Student: The target is the PABC domain of mouse polyadenylate-binding protein 1-like: HQPLTVSMLAAAPLHEQKQMIGERLYSLIHDACAPLTGKITGMLLELDNLELLLLLESPESLHAKIEEAVAVLQVHRE

The starting nanobody, numbered sequentially, is: QVQLQESGGGLVQAGGSLRLSCTTSGFTSDNYWISWFRQAPGEEREFVGEIFRLVSEPRYADSVKGRFTISRDNAKNTFYLQMNSLKTEDTAVYYCARESYSLSGGFRDGSGPWGQGTQVTVSS

This is the structural model for those sequences.
């Protein structure tokens, strides 16, 4: 992947911005939690795009958000 | 308003193939799934498969893995369910639905509209 920058994101239409972020998130989340990748990606995409860029730069922060999403999914699966 | 319309159902012999379409309109966000469900008479709706609109990685129920393929056509806002190697137990009304998930704990299962569905009948 090329790193996703604010400039790259701002140059794209809004609907493409979430796709650009989602593609990168999907890949990273797949490495961490393959069975839930799509659901977690969609859940995280609800966050502001600038926050998402920070998550893409910080494996520790992303992992914490993935754990948060997994916890939500476990509650609703019951 | 968000609208979904299923089409493409029909009568087909076991072993045959059929492609269903789910045409969408009125969407203001691309952060959603299209999920396919089916319901035989007297049964609860059964999950068939889903595709995330933003990242094309479809997921399938075990009963249809390897036989069904979900795809999308972004230009037409249409999603497809390609059904191959059909079996009599695949006989059902097939529905598509829009779904979304959030960190705040809200799931939007089958937000609709759920249309009449499209009947798939597989004869032996």
């Amino acid at each position: 992947h090329q790193p996703l920058t604010v400039s790259m994101l701002a140059a794209a239409p809004l609907h493409e911005q979430k796709q650009m972020i989602g593609e990168r998130l999907y890949s990273l989340i797949h490495d961490a939690c393959a069975p839930l990748t799509g659901k977690i990606t969609g859940m995280l995409l609800e966050l502001d795009n600038l926050e998402l860029l920070l998550l893409l730069e910080s494996p520790e922060s992303l992992h914490a958000k993935i754990e948060e999403a997994v916890a939500v999914l476990q509650v609703h699966r019951e | 308003q968000v609208q979904l319309q299923e089409s493409g159902g029909g009568l087909v012999q076991a072993g045959g193939s059929l492609r269903l379409s789910c045409t969408t309109s009125g969407f203001t966000s691309d952060n959603y799934w299209i999920s396919w469900f089916r319901q035989a008479p007297g049964e609860e709706r059964e999950f068939v498969g889903e595709i995330f609109r933003l990242v094309s990685e479809p997921r399938y129920a075990d009963s249809v893995k390897g036989r069904f393929t979900i795809s999308r056509d972004n230009a037409k806002n249409t999603f497809y369910l390609q059904m191959n190697s059909l079996k009599t137990e695949d006989t059902a009304v097939y529905y598509c639905a829009r779904e979304s998930y959030s960190l705040s704990g809200g799931f939007r299962d089958g937000s609709g509209p759920w249309g009449q569905g499209t009947q798939v009948t597989v004869s032996s």

Tutor: All structures and binding outcomes here are computed, not measured.

Student: Can E57L+G105H, in the nanobody's CDR2 and CDR3, be regarded as beneficial for engaging the target?

Tutor: No, it is predicted to be inconsequential, so the starting design remains the baseline. Neither design is placed reliably on the target, leaving no contacts to compare.

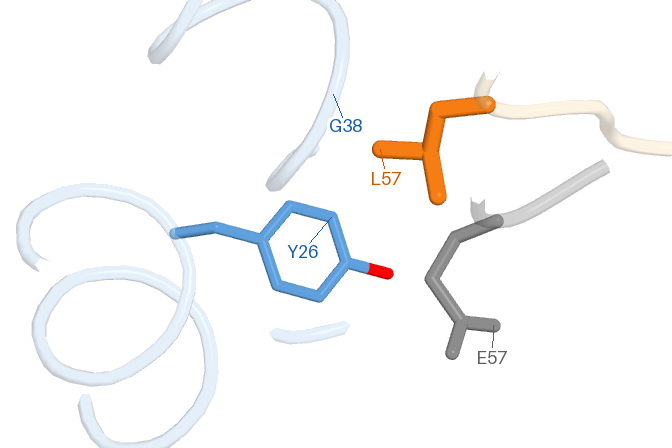
E57L near target Y26 and G38, with the old side chain gray, the new one orange and target residues blue. Here and below, any dashes link polar atoms that lie close in one sampled model; only those that persist from model to model count as bonds in the text.

Student: Is the CDR2 variant R53K+L54F predicted to be the better binder?

Tutor: No, slightly worse. Its placement is still uncertain, so contacts cannot say why.

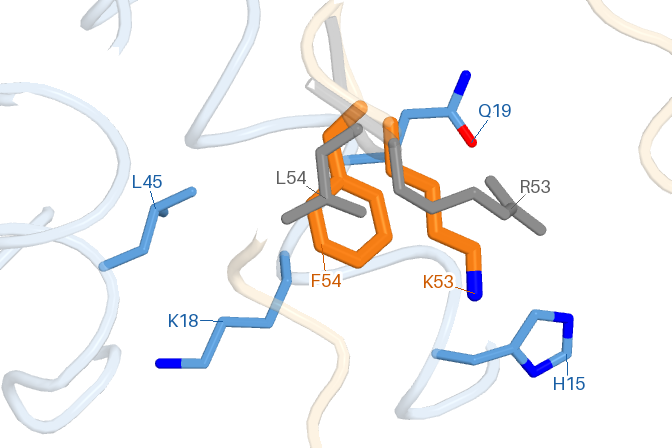
R53K+L54F near target H15, K18, Q19 and L45.

Student: Is D30Q+V55R+S102K, one replacement in each CDR, bad news for binding?

Tutor: Yes, predicted binding suffers. All three make the binder's charge more positive, but without a trustworthy pose the cause stays open.

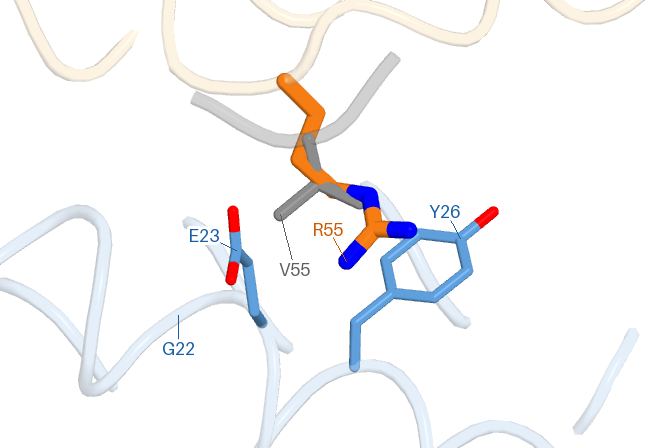
V55R near target G22, E23 and Y26.

Student: Will the target be bound less tightly after W33T+L103W+G105Y, in CDR1 and CDR3?

Tutor: No, slightly more tightly in the prediction, and this becomes the baseline. A defined pose emerges, with binder W103 hydrogen-bonding to the target's M43 backbone and resting against M43, L44, L47, K65, E68, A69 and V72. Binder T33 makes no consistent contact, and Y105 grazes target H76. Covering that largely hydrophobic patch with tryptophan may help, though the replacements are not separated.

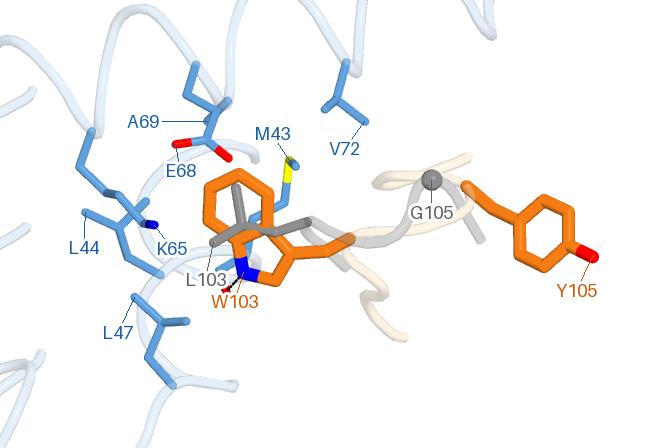
L103W+G105Y with target residues including M43, L44, L47 and V72.

Student: Binder N31 hydrogen-bonds to target E46 and the G42 backbone, W103 covers that patch, and Y105 sits at the edge. Does N31T+W103V+Y105H make a weaker binder?

Tutor: Yes, weaker as modelled, and the pose becomes uncertain. Valine cannot supply tryptophan's bulk or side-chain hydrogen bond, and threonine may miss asparagine's partners.

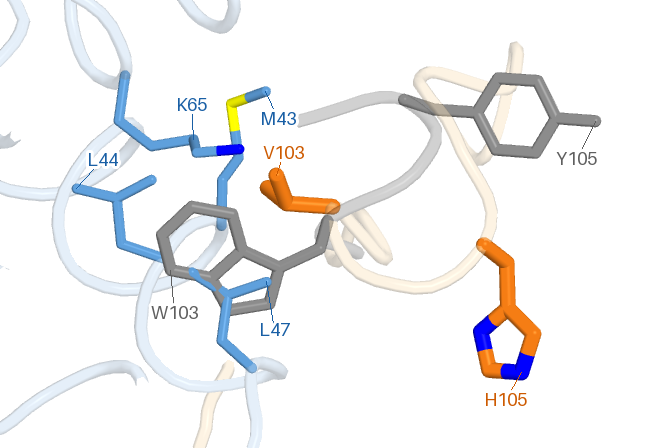
W103V+Y105H with target M43, L44, L47 and K65, the old binder overlaid on the new pose.

Student: Binder F52 lies against target Y26, T41, G42 and L45, and Y101 against target K39, G42 and M43. With F52H+Y101N+W103V, does the binder become less sticky?

Tutor: Yes, it is computed to be less sticky, with no dependable pose. Shrinking three aromatic residues probably removes too much nonpolar contact.

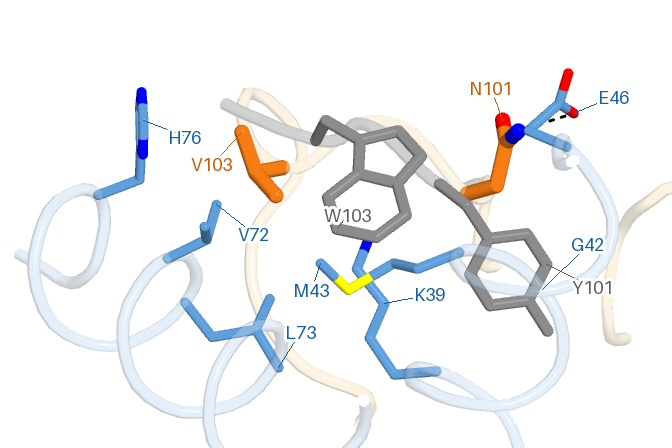
Y101N+W103V with target residues including K39, M43 and V72, the old binder overlaid on the new pose.

Student: Binder L54 contacts target K18 and Q19, while E57 and Y105 only brush target Y26 and H76, respectively. Can L54I+E57R+Y105A be regarded as beneficial?

Tutor: Yes, it is predicted to be beneficial and becomes the baseline. I54 adds target L45, and R57 lies against target Y26 and forms a salt bridge with E23. A105 has no lasting contact, though binder F107's backbone gains a hydrogen bond to target H76. Offering a positive charge to an acidic neighbour plausibly contributes, as may the extra packing.

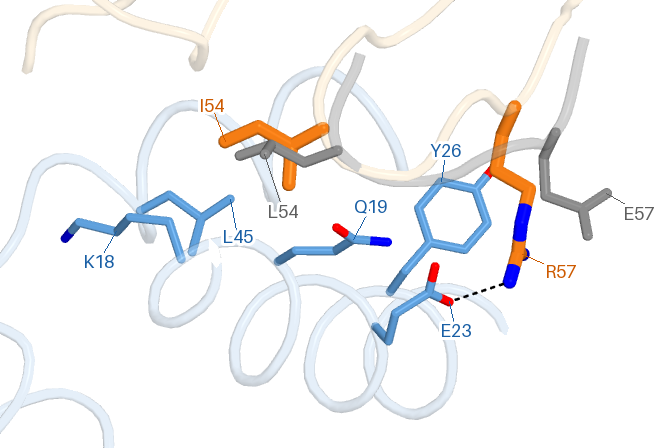
L54I+E57R near target K18, Q19, E23, Y26 and L45.

Student: Binder F52 now touches target Y26, T41 and G42, P58 has no regular partner, and W103 still bonds to target M43. Is F52L+P58T+W103L predicted to be the better binder?

Tutor: Yes, predicted better, and it is the new baseline. L52 retains target Y26 and T41, T58's backbone hydrogen-bonds to that Y26, and L103 nestles against target L44, L47, E68 and A69. The bonds to target M43 and H76 go, so they appear dispensable. Leucines may fit these helical surfaces more comfortably, but T58 could share the credit.

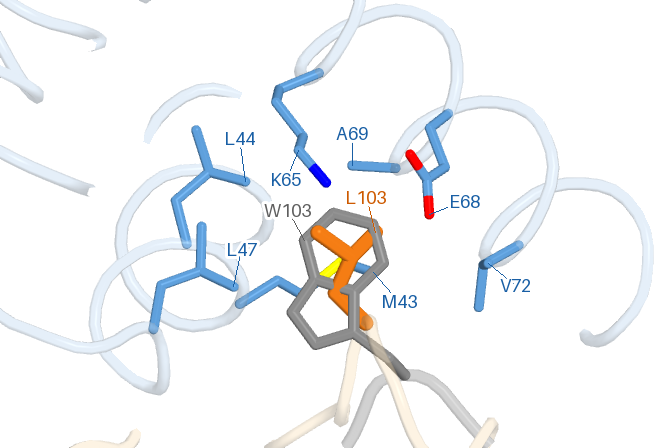
W103L with target residues including L44, L47, E68 and A69.

Student: Binder I54 rests on target K18 and L45, and L103 on the patch around target L44. Is I54Q+L103A bad news?

Tutor: Yes, modelled binding suffers. Q54 keeps both partners, but A103 merely skims target E46, and binder E50 loses its salt bridge to target K39. Alanine is probably too short to fill the patch.

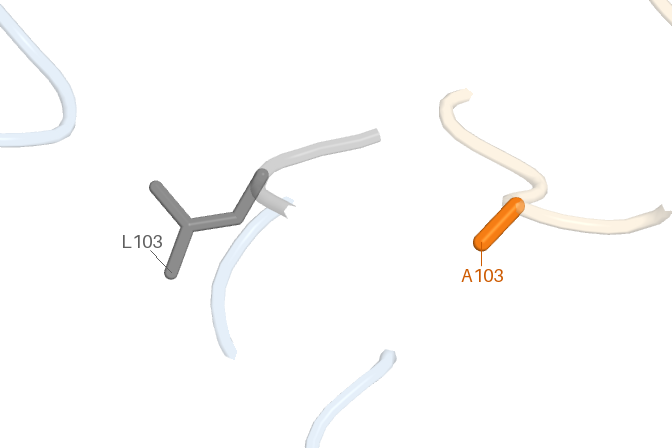
L103A, with the old binder overlaid on the new pose and no target residue near enough to draw.

Student: Binder L52 meets target Y26 and T41, while R108 in CDR3 grazes target H76. Will the target be bound less tightly after L52F+R108S?

Tutor: Yes, less tightly, by prediction. F52 adds target G38, G42 and L45, yet S108 has no stable contact and binder E50 again parts from target K39. The ring may disturb that nearby pairing, so touching more residues need not mean fitting better.

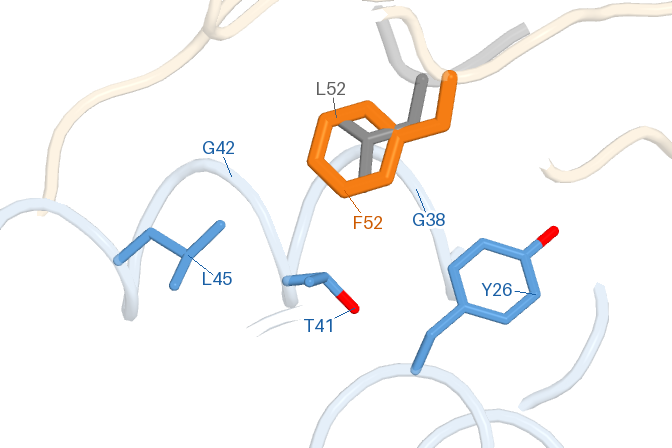
L52F near target Y26, G38, T41, G42 and L45.

Student: Does L52H+A105G+R108E, changing those same residues plus the unengaged A105, make a weaker binder?

Tutor: Yes, it is expected to be weaker. H52 trades its contacts for target G38, E108 sits near the similarly charged target E46, and binder E50's salt bridge breaks. Repulsion and poorer packing likely outweigh a new hydrogen bond from G105's backbone to target H76.

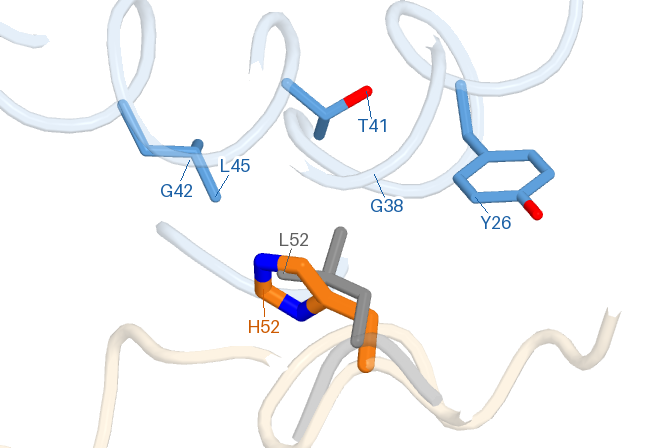
L52H near target Y26, G38, T41, G42 and L45.

Student: I54W+L103R+R108V changes the residues beside target L45, L44 and H76, respectively. Does the binder become less sticky?

Tutor: Yes, far less sticky in the prediction. The pose shifts, W54 lies against target H15 and K18, and neither R103 nor V108 holds a contact. Charged arginine probably suits the hydrophobic patch poorly, while tryptophan's bulk may help displace the binder.

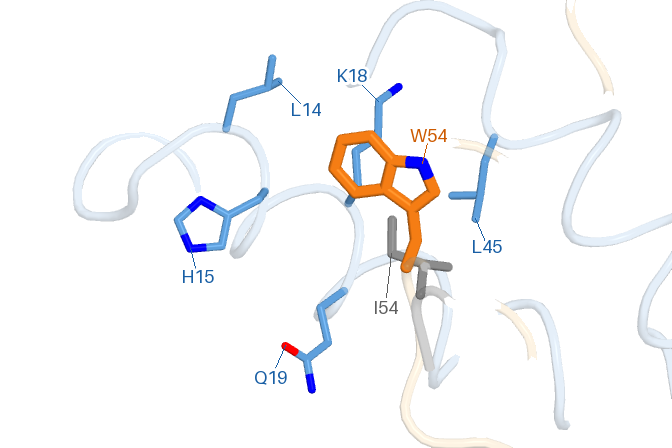
I54W near target L14, H15, K18, Q19 and L45.

Student: Binder Y101 contacts target K39, M43 and L73, S102 brushes target M43 and V72, and L103 occupies its patch. Can Y101K+S102I+L103N be regarded as beneficial?

Tutor: No, it is predicted to be highly detrimental, and no reliable pose remains. Two apparent hydrophobic anchors turn polar, and the new lysine may also repel target K39.

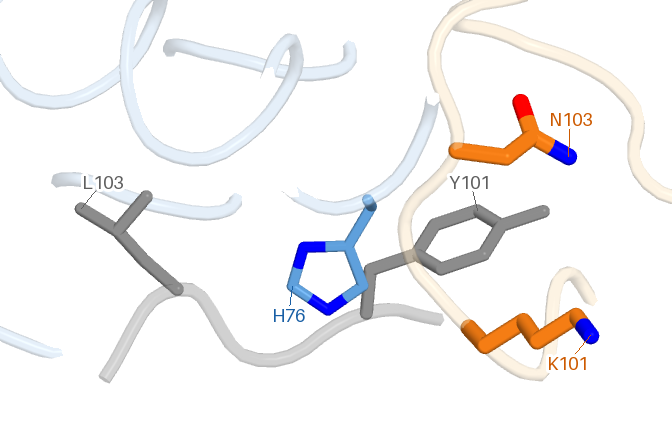
Y101K+L103N with target H76, the old binder overlaid on the new pose.

Student: With binder L52 on target Y26 and T41, and S102 only lightly engaged, is L52Y+S102R predicted to be the better binder?

Tutor: No, predicted worse. Y52 meets target Y26 and G38, and R102 just reaches target E46. The binder shifts, separating its E50 from target K39 and its R59 from target P35. Either larger side chain could be responsible.

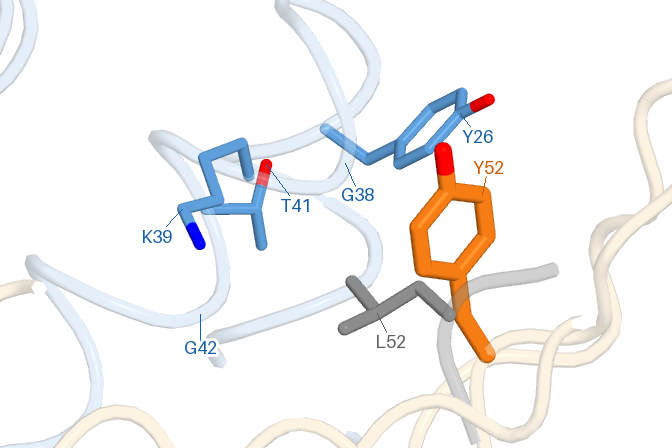
L52Y near target Y26, G38, K39, T41 and G42.

Student: I54Y+Y101D+L103H alters the residues resting on target L45, M43 and L44, respectively. Is that bad news?

Tutor: Yes, computed binding suffers greatly, and the placement becomes unreliable. Losing nonpolar surface at binder positions 101 and 103 is a likely cause, though Y54 may contribute.

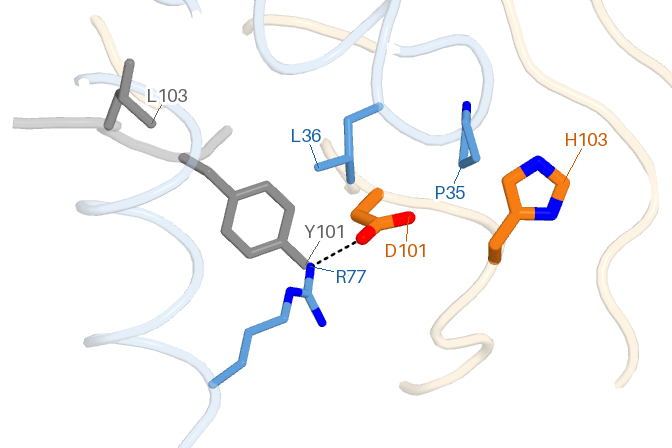
Y101D+L103H with target P35, L36 and R77, the old binder overlaid on the new pose.

Student: In CDR1, D30 has no persistent contact and T33 hardly reaches target G38 and K39. Will the target be bound less tightly after D30S+T33I?

Tutor: No, it is predicted to be bound far more tightly, and this becomes the baseline. I33 settles against target G38 and K39, while S30 stays unengaged and binder E99 loses a salt bridge to that K39. Isoleucine plausibly covers the surface that glycine leaves open, along with lysine's hydrocarbon stem. Removing D30's charge could matter too.

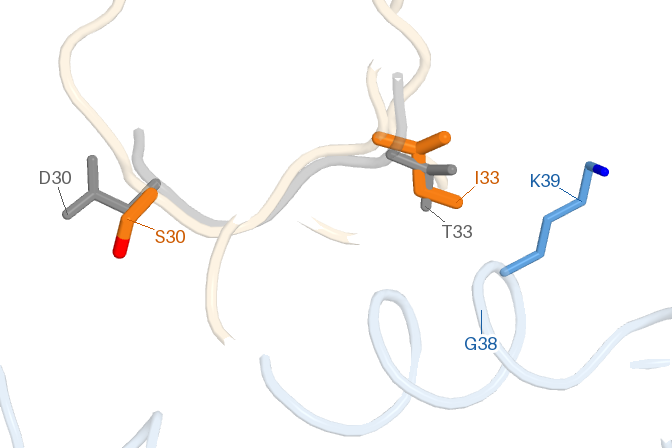
D30S+T33I near target G38 and K39.

Student: Binder R59 rests on target P35 and hydrogen-bonds to its backbone, but lies near the positive target K39. Binder S102 and G106 make glancing contacts around target V72. Does R59L+S102Y+G106L make a weaker binder?

Tutor: Yes, weaker as modelled. L59 still touches target P35 but without the bond, and L106 finds no partner. Y102 bonds to the target's M43 backbone, yet binder Y101 loses target L73 and binder L103 loses target E68. Those losses may outweigh any relief from repulsion.

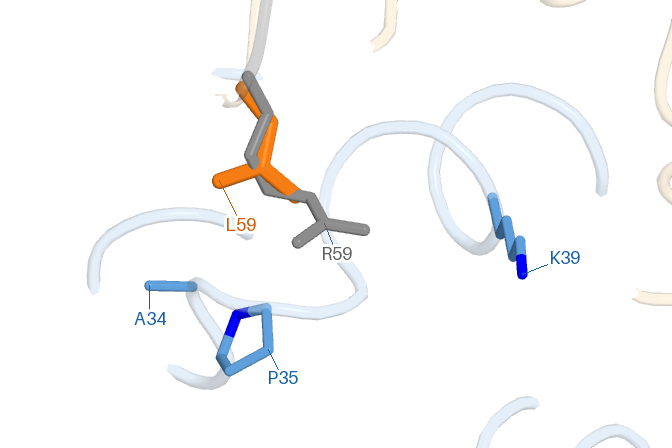
R59L near target A34, P35 and K39.

Student: Binder V55 sits on target G22 and E23, R57 pairs with that E23, and L103 fills its patch. With V55L+R57Q+L103Y, does the binder become less sticky?

Tutor: Yes, it is computed to be much less sticky. L55 adds target Q19 and Y26, but Q57 lacks the salt bridge, and Y103 leaves leucine's site for target M43 and V72. Giving up both the charge pair and the patch probably explains it.

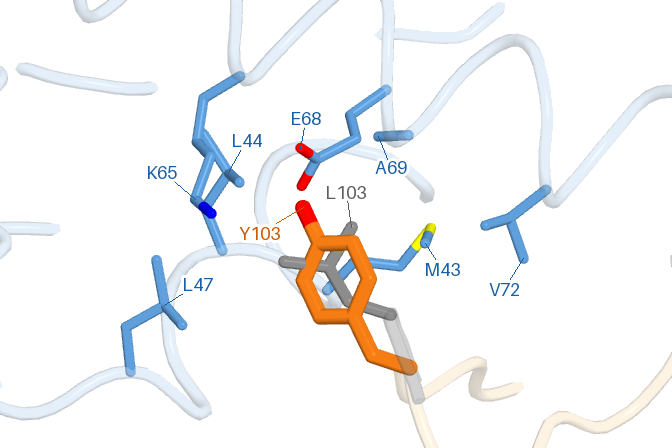
L103Y with target residues including M43, L44, L47 and V72.

Student: Binder L52 touches target Y26 and T41, I54 touches target K18, Q19 and L45, and R57 bridges to target E23. Can L52F+I54V+R57E be regarded as beneficial?

Tutor: No, it is predicted to be strongly detrimental. F52 adds target G42 and L45, V54 loses target K18, and E57 keeps target Y26 without the salt bridge. Binder R59 also leaves target P35. The charge reversal is a natural suspect, though it is not isolated.

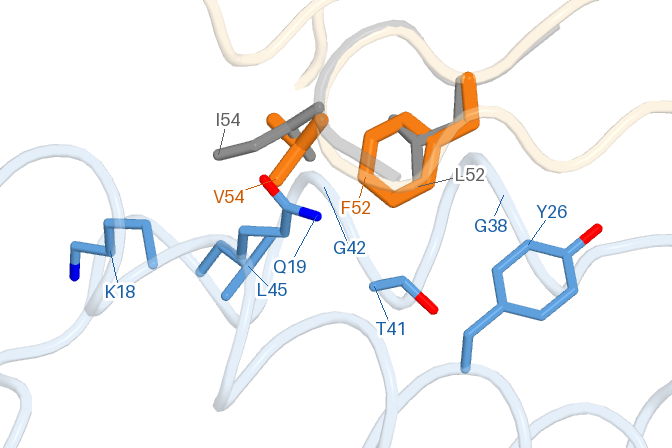
L52F+I54V with target residues including K18, Q19, Y26 and L45.

Student: Which design is best overall?

Tutor: The baseline reached with D30S+T33I, which has a confidently modelled interface and far better predicted binding than the start. Altogether it carries D30S+W33I+F52L+L54I+E57R+P58T+G105A: QVQLQESGGGLVQAGGSLRLSCTTSGFTSSNYIISWFRQAPGEEREFVGEILRIVSRTRYADSVKGRFTISRDNAKNTFYLQMNSLKTEDTAVYYCARESYSLSAGFRDGSGPWGQGTQVTVSS

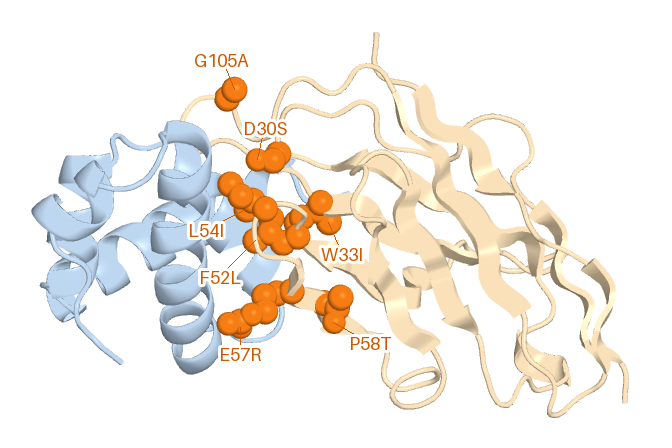
The final complex, with the target pale blue, the binder pale orange and side chains that differ from the start as orange spheres.

Student: What does this target want from a binder?

Tutor: The predictions favor medium-sized hydrophobic side chains against its helices: binder I33 on target G38 and K39, L52 on target Y26 and T41, I54 on target K18, Q19 and L45, and L103 in the patch around target L44 and L47. Binder V55 covers target G22, while the aromatic Y101 and F107 lie against target M43 and H76, respectively.

Around these, they favor matched polar partners, with binder R57 and R108 pairing with target E23 and E46, and binder N31 and R59 bonding to the target backbone at G42 and P35.

Because the replacements come in groups, each preference is an inference. Still, the predictions argue against rings at binder position 52, bulky aromatics at 54, acids at 57 or 108, giving up the aromatic at 101, and tiny, polar or charged side chains at 103.